Mutating a minibinder against a Vibrio peptidase C39 domain

The surface covered by the binder lay on a peptidase C39 domain-containing protein from Vibrio. It consisted mostly of loops, with a few strand and helix residues, and mixed aromatic side chains with lysines and arginines.

The target sequence was: MNRVVQRKYAQGDCGVACIAMVTGFTYERVEEAFYQHNLVVDGQYYTFHKDLIKVLDTLGFAAERKRFCSWSNVRTPSIVKVNVRPGNYWHWVVKASDRVIFDPNPSAPSVINHYRGRKGAGQYLLISPKP

The 81-residue minibinder started as: MPPRMSREQLYKRQLILSLRALVAAQSPGGRPADPADVAEYQRLSDEYMRRYGVDITESVEEQPRDYKPNAARVLRELEAQ

A model of the two together, with the target as the first chain:
């Protein structure tokens, strides 16, 4: 798995980058699927779980909702909702393997081997190829 | 002790706190969310997950995607109930 960085940070495209990481498709192919599903509204890419699941399904991947309890218990590969704030702000990151996080934020390190500064919440998506 | 909030009351209160944060951010010069509102939001989110096993922000998935430009109006409507 290779880290994919957000290209439209101000427009909230972390979901595009995370899907590219877990599927191996290009950023451009994933972005095309966002447009196909009418998920780009007024230039904004902000997404919920249901939106990510639709895009993943189109790309041949299943996404299973799992409750976030602790980082060590998050199954991989996964897309994890982090740092939820009032106003419906949150961020998507990838847990690639044990203690390996890829944060698509351009200002983040290329590989993160710890969980500090990223508070998981709600549900995460466990990603697998469809049969 | 005050009565525990119902599922609907938790959802509505969480939505009000989120809309307050949006209105504050959208004001001229942009204001940070009230720290007390942030703390209450986090507590309500944890309680909702504890009781129902569901991310409270998933109920927001049913809102129109343009709810953010309409935050002040939606807030006024909710508070008028």
């Amino acid at each position: 798995m290779n880290r994919v960085v957000q290209r439209k940070y101000a427009q909230g495209d972390c979901g595009v980058a995370c899907i590219a990481m877990v599927t191996g498709f290009t950023y451009e192919r994933v972005e095309e699927a966002f447009y196909q599903h009418n998920l780009v509204v007024d230039g904004q890419y902000y997404t919920f779980h249901k939106d990510l699941i639709k895009v993943l399904d189109t790309l041949g991947f299943a996404a299973e909702r799992k409750r976030f309890c602790s980082w060590s218990n998050v199954r991989t590969p996964s897309i994890v909702k982090v740092n939820v704030r009032p106003g419906n702000y949150w961020h998507w990151v990838v847990k690639a393997s044990d203690r390996v996080i890829f944060d698509p934020n351009p200002s983040a390190p290329s590989v993160i081997n710890h969980y500090r500064g990223r508070k998981g919440a709600g549900q995460y998506l466990l990603i697998s190829p469809k049969p | 002790m005050p009565p525990r909030m119902s599922r609907e009351q938790l959802y509505k209160r969480q939505l009000i706190l989120s809309l307050r944060a949006l209105v504050a951010a959208q004001s001229p010069g942009g204001r940070p969310a009230d720290p007390a509102d942030v703390a209450e939001y986090q507590r309500l989110s944890d309680e909702y997950m504890r009781r129902y096993g569901v991310d409270i922000t998933e109920s927001v998935e049913e809102q129109p995607r343009d709810y953010k430009p309409n935050a002040a109006r939606v807030l006024r409507e909710l508070e008028a109930q």

All structures were computed, and each effect reflects how a prediction rated the interface, with nothing measured.

The first step, L17V in helix 1, ranked lower than the starting design. Neither version could be placed reliably on the target, so no contact explained the drop.

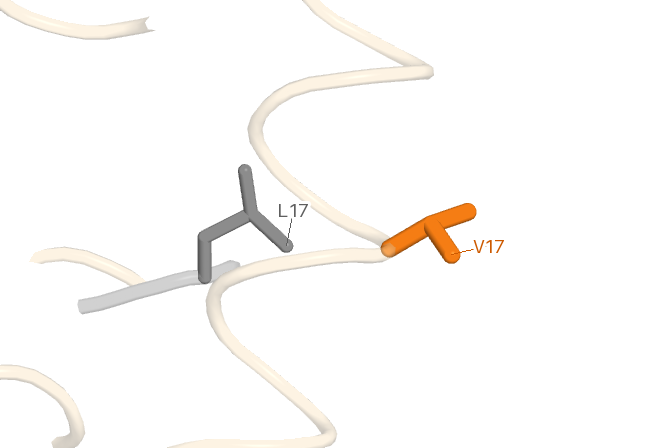
L17V, with the old binder overlaid on the new pose and no target residue near enough to draw; close-ups show old side chains in gray, new ones in orange and target residues in blue. The close-ups each come from a single predicted structure, whose polar contacts are dashed; only those that persist from model to model count as bonds in the text.

E61D in helix 3 was predicted to be harmless. It shortened the side chain while keeping the charge, and the binder's placement remained uncertain. The starting design stayed the current lead.

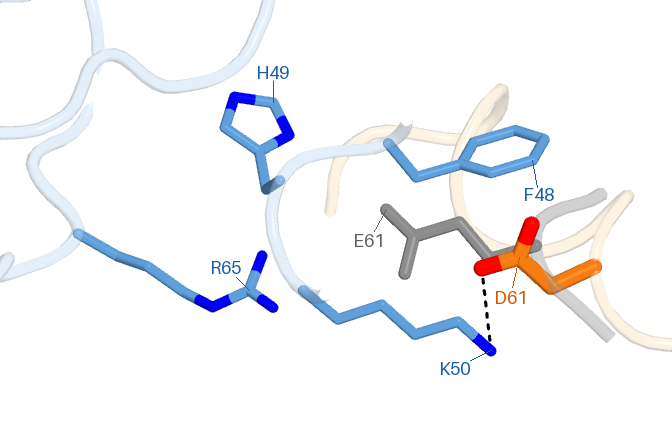
E61D with target F48, H49, K50 and R65.

With L22M+Y67H the modelled interface improved, and both mutations were carried forward. The binder now took a defined position, with M22 in helix 1 against target G87, while H67 in helix 3 made no consistent contact. A flexible methionine may fit well over the exposed backbone of a glycine, but neither mutation was tested alone.

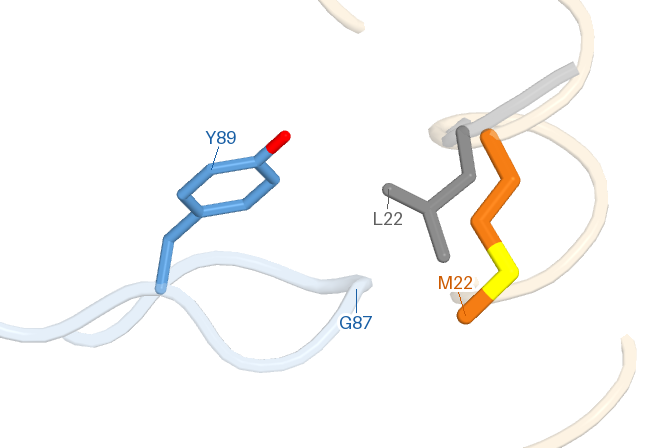
L22M with target G87 and Y89.

A21I was predicted to impair binding. The helix 1 alanine had rested against target P86, and with isoleucine the placement became uncertain again. There was probably too little room for a branched side chain.

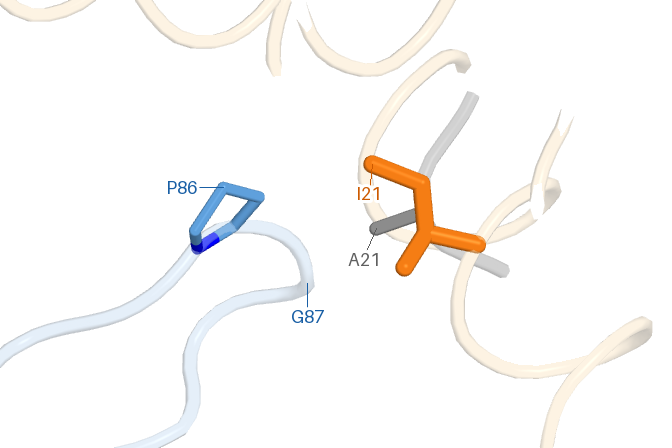
A21I with target P86 and G87.

Y41D in helix 2 ranked far lower. The tyrosine had lain across target V84, R85 and P86, whereas the variant had no dependable binding mode. Although aspartate might seem a good partner for the arginine, it presumably could not replace a broad ring covering the loop.

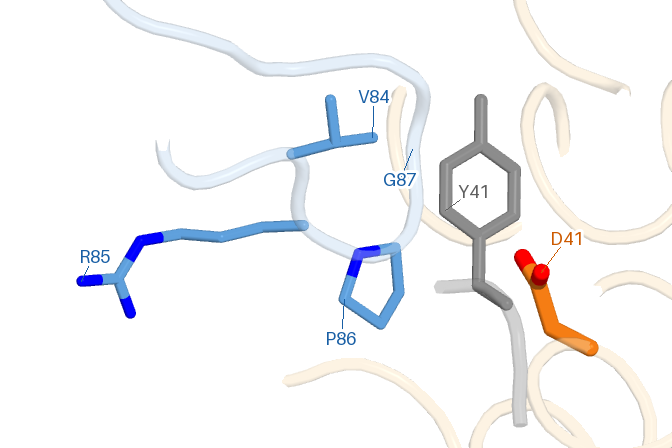
Y41D with target V84, R85, P86 and G87.

Q14L was expected to enhance affinity and joined the current lead. Neither residue at this helix 1 position consistently reached the target, and binder M49 lost its contact with target G122, so the contacts did not explain the gain. Leucine may have stabilized the helix or its packing within the binder.

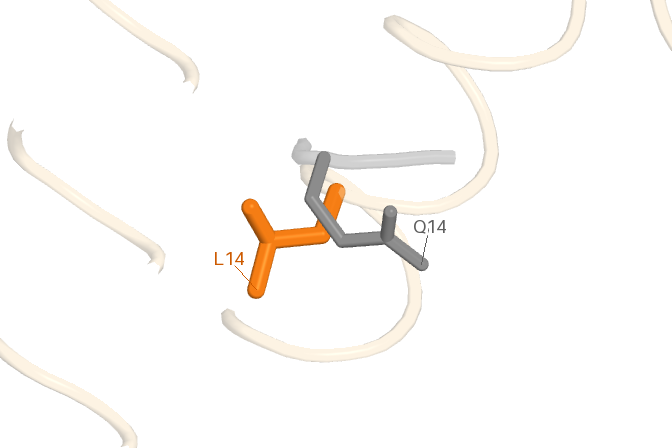
Q14L, with no target residue near enough to draw.

The modelled interface deteriorated sharply with A25G+Y41H, which left the binder without a settled position. Binder A25 had made no regular contact, while Y41 had covered target V84 through P86. Glycine could have loosened helix 1, or the smaller, more polar histidine could have covered the loop poorly; this step did not separate the two.

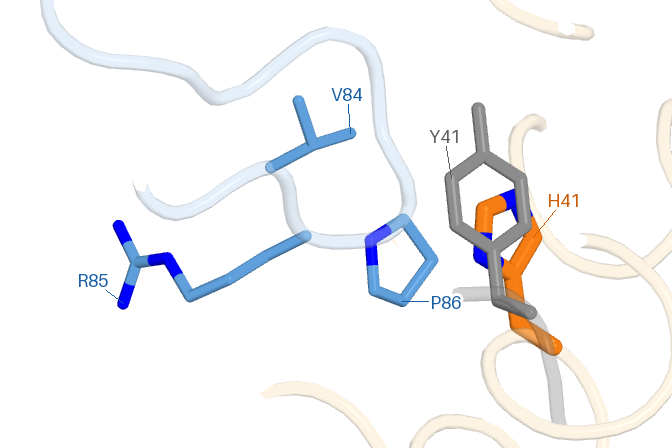
Y41H with target V84, R85 and P86.

L17F+E61Y left the ranking essentially unchanged and was not kept. Binder position 17 only grazed target P86 with either side chain. Y61 traded the glutamate's packing against target F48 for a glancing contact with N88, and binder V38 lost its packing against P86. Neither new ring appeared to find a snug site.

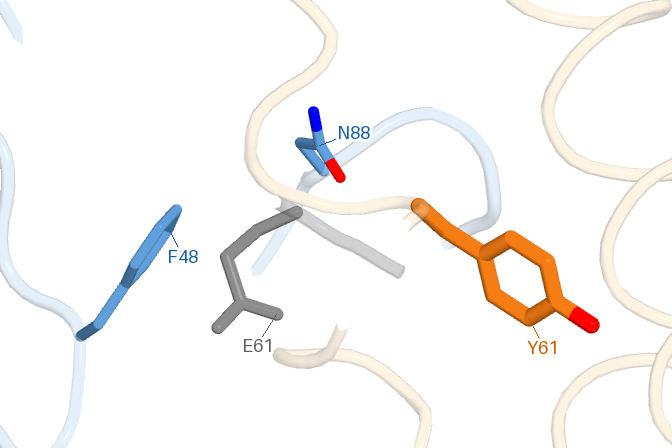
E61Y with target F48 and N88.

E58Q in helix 3 was expected to reduce affinity greatly. The glutamate had sat against target F48, H49, K81 and W90, hydrogen bonding to the side chain and backbone of H49 and forming a salt bridge with K81. Glutamine is nearly the same size but neutral, so the loss of a reliable pose pointed to a need for the carboxylate.

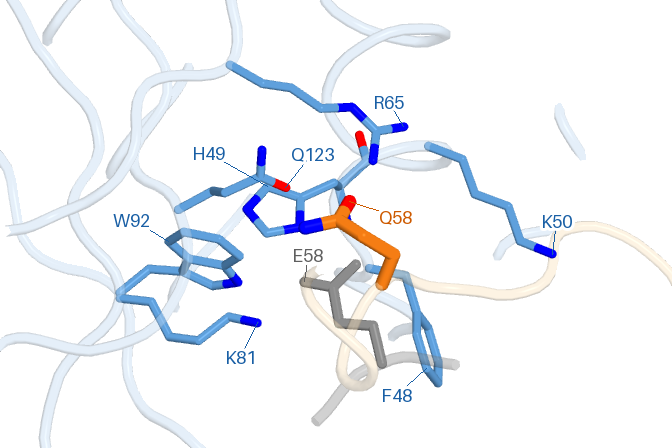
E58Q, overlaid on the earlier design's pose, with target F48, H49, K50, R65, K81, W92 and Q123.

P64V was predicted to improve binding greatly and was carried forward. The proline had made no lasting contact, and the valine only brushed target N88. Elsewhere, binder M22 gained packing against N88, and binder E58 gained a hydrogen bond to the backbone of target K50 and a salt bridge with target R65. E58 gave up its bond to the H49 side chain and its packing against K81, while binder T57 left target V84. Proline disrupts helical hydrogen bonding, so removing it plausibly let helix 3 settle differently.

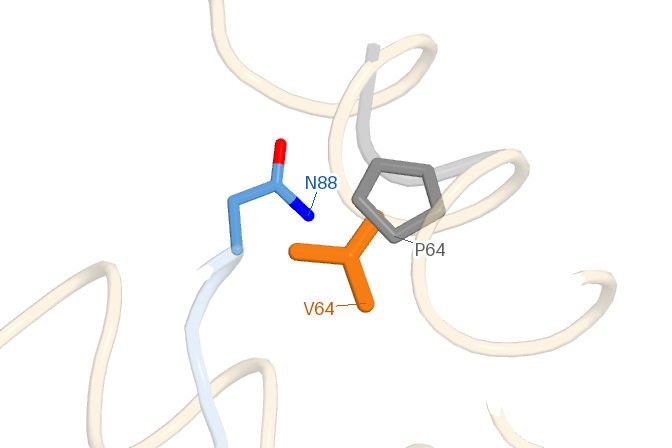
P64V with target N88.

D55Y, in the loop before helix 3, was predicted to be harmful. The aspartate had lain against target G122 and Q123, with a salt bridge to K81 and a hydrogen bond to the Q123 backbone. Tyrosine merely leaned on target A121 and G122. Binder T57 also lost its bond to K81, and Y41 its packing against R85. These losses apparently outweighed new contacts from binder E58 and E62 to target H49 and K50, respectively.

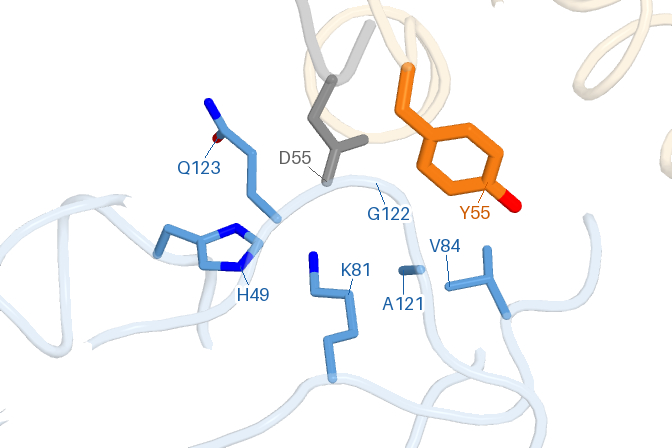
D55Y with target H49, K81, V84, A121, G122 and Q123.

V38G ranked far below the current lead. The helix 2 valine had nestled against target R85 and P86, but glycine scarcely reached P86, and binder D55 lost its bond to the target Q123 backbone. Lost nonpolar surface and a more flexible helix could both have contributed.

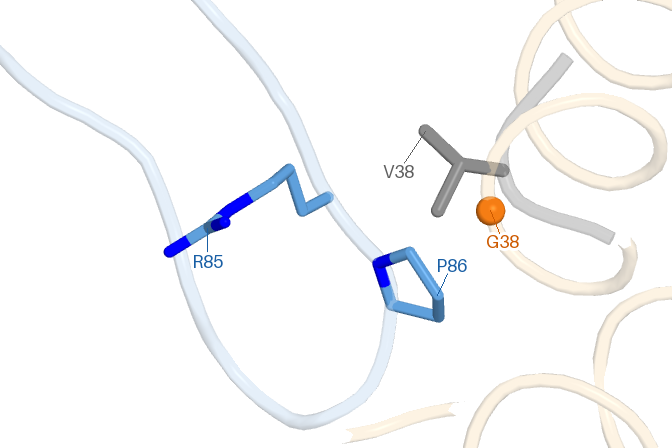
V38G with target R85 and P86.

With M49F in helix 2, the modelled interface deteriorated. Methionine had touched target R67 and Q123; phenylalanine kept only R67, and binder D55 lost its salt bridge to target K81 and its hold on Q123. Binder R65 also came near the like charge of target K50. A new salt bridge from binder D46 to target K119 and a hydrogen bond from E58 to target H49 did not compensate. The rigid ring may have displaced the neighbouring binder loop.

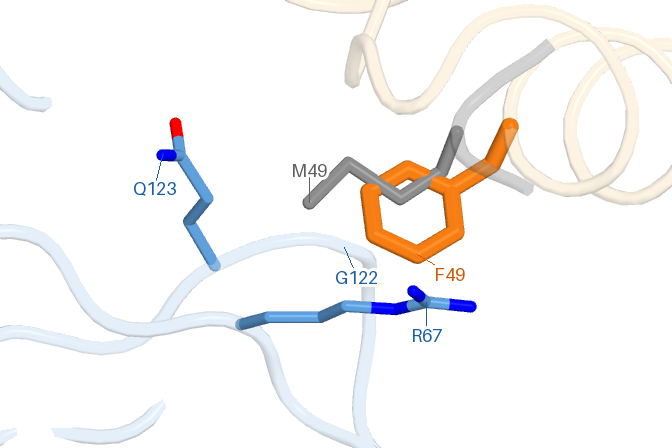
M49F with target R67, G122 and Q123.

E61N was expected to reduce affinity. Asparagine kept the packing against target F48 and W90 and the bond from its own backbone to N88. It lost the glutamate's hydrogen bonds to the G87 and N88 backbone and the N88 side chain, and binder M22 came away from both residues. The shorter, neutral side chain seemed less able to hold this target loop.

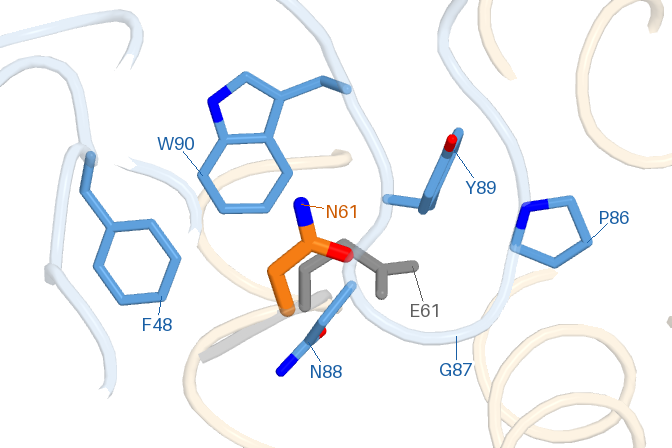
E61N with target F48, P86, G87, N88, Y89 and W90.

Y41M+T57Q was predicted to impair binding severely. Binder Y41 had covered target R85 and P86, and T57 in helix 3 had hydrogen bonded to target K81; the variant could not be positioned with confidence. This echoed the other replacements of Y41, although T57Q might have shared the blame.

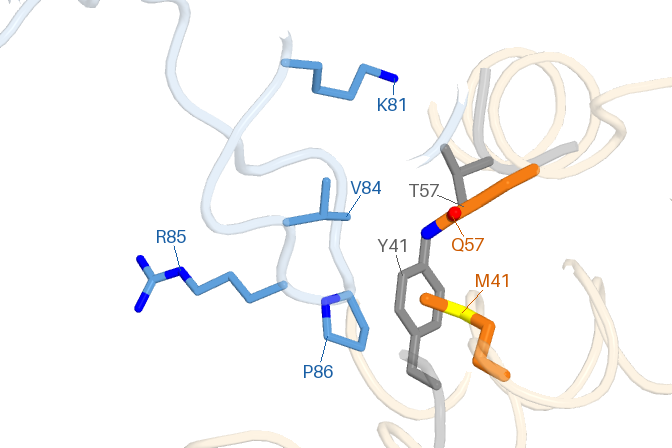
Y41M+T57Q with target K81, V84, R85 and P86.

V38S+Q42I, both in helix 2, ranked lower. Serine kept the valine's contact with target P86 but lost R85. Isoleucine reached R85 but could not make the glutamine's hydrogen bond to the target V84 backbone. Binder D55 and T57 also lost their respective bonds to target Q123 and K81, suggesting that the disturbance spread along the interface.

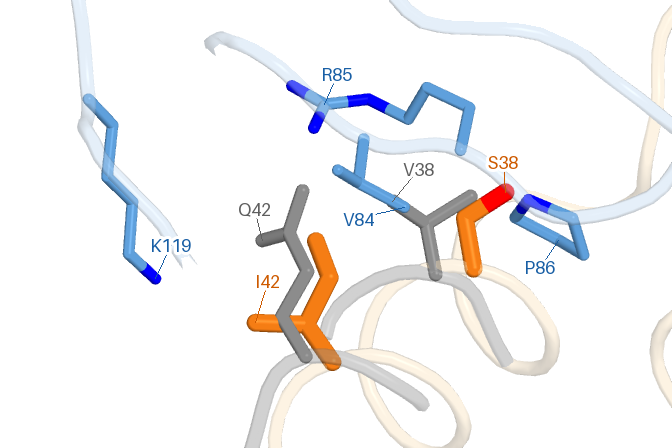
V38S+Q42I with target V84, R85, P86 and K119.

M49V was predicted to be harmful. Valine lost the methionine's contact with target Q123 and only skimmed R67, while binder D55 lost its K81 salt bridge and its contacts with Q123. Since a larger and a smaller residue caused the same losses at D55, methionine's combination of reach and flexibility probably mattered.

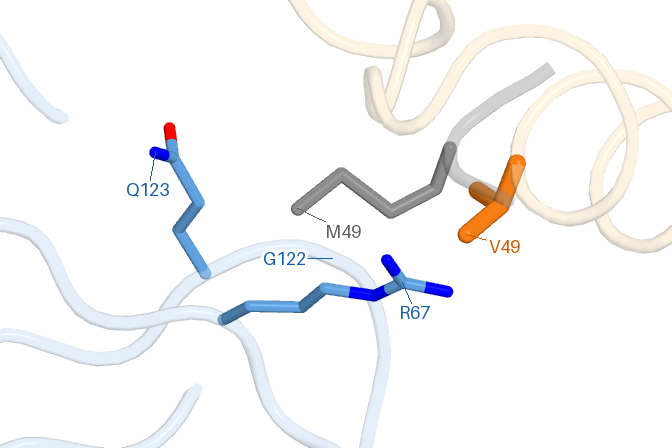
M49V with target R67, G122 and Q123.

The best design was Q14L+L22M+P64V+Y67H, which ranked far higher than the start and had a confidently predicted interface: MPPRMSREQLYKRLLILSLRAMVAAQSPGGRPADPADVAEYQRLSDEYMRRYGVDITESVEEQVRDHKPNAARVLRELEAQ

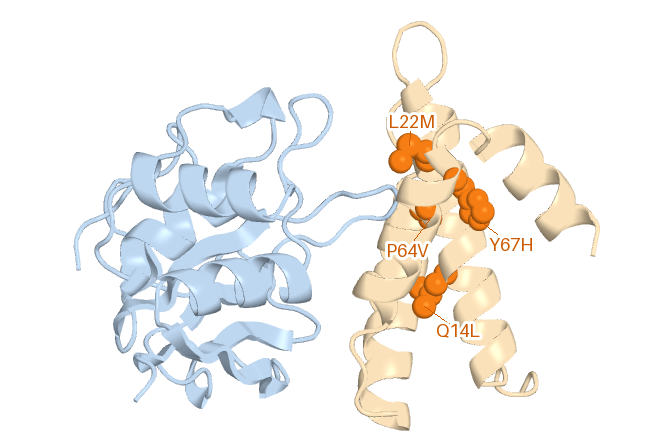
The final complex, with the target in pale blue, the binder in pale orange and the side chains that differ from the start as orange spheres.

Overall, the predictions favored a binder that met this target's basic residues and exposed backbone with carboxylates: D55 at target K81 and Q123, E58 at target H49, K50 and R65, and E61 at target G87 and N88. Position 61 had tolerated aspartate, and tyrosine alongside L17F, in earlier leads, so its preference may have depended on context. Binder T57 bonded to target K81, E62 paired with target K50, and binder R65 lay against target Y46 and F48, though none was tested alone.

Over the target loop from V84 to N88, the predictions favored a close fit from the binder: small A21, flexible M22, nonpolar V38 and aromatic Y41, with S18 and Q42 bonding to the target backbone. They also preferred methionine at binder position 49 and, with little or no direct contact, leucine at 14 and valine over proline at 64. They argued against removing the charge at 55 or 58, crowding position 21, stripping the side chain from 38, or replacing Y41.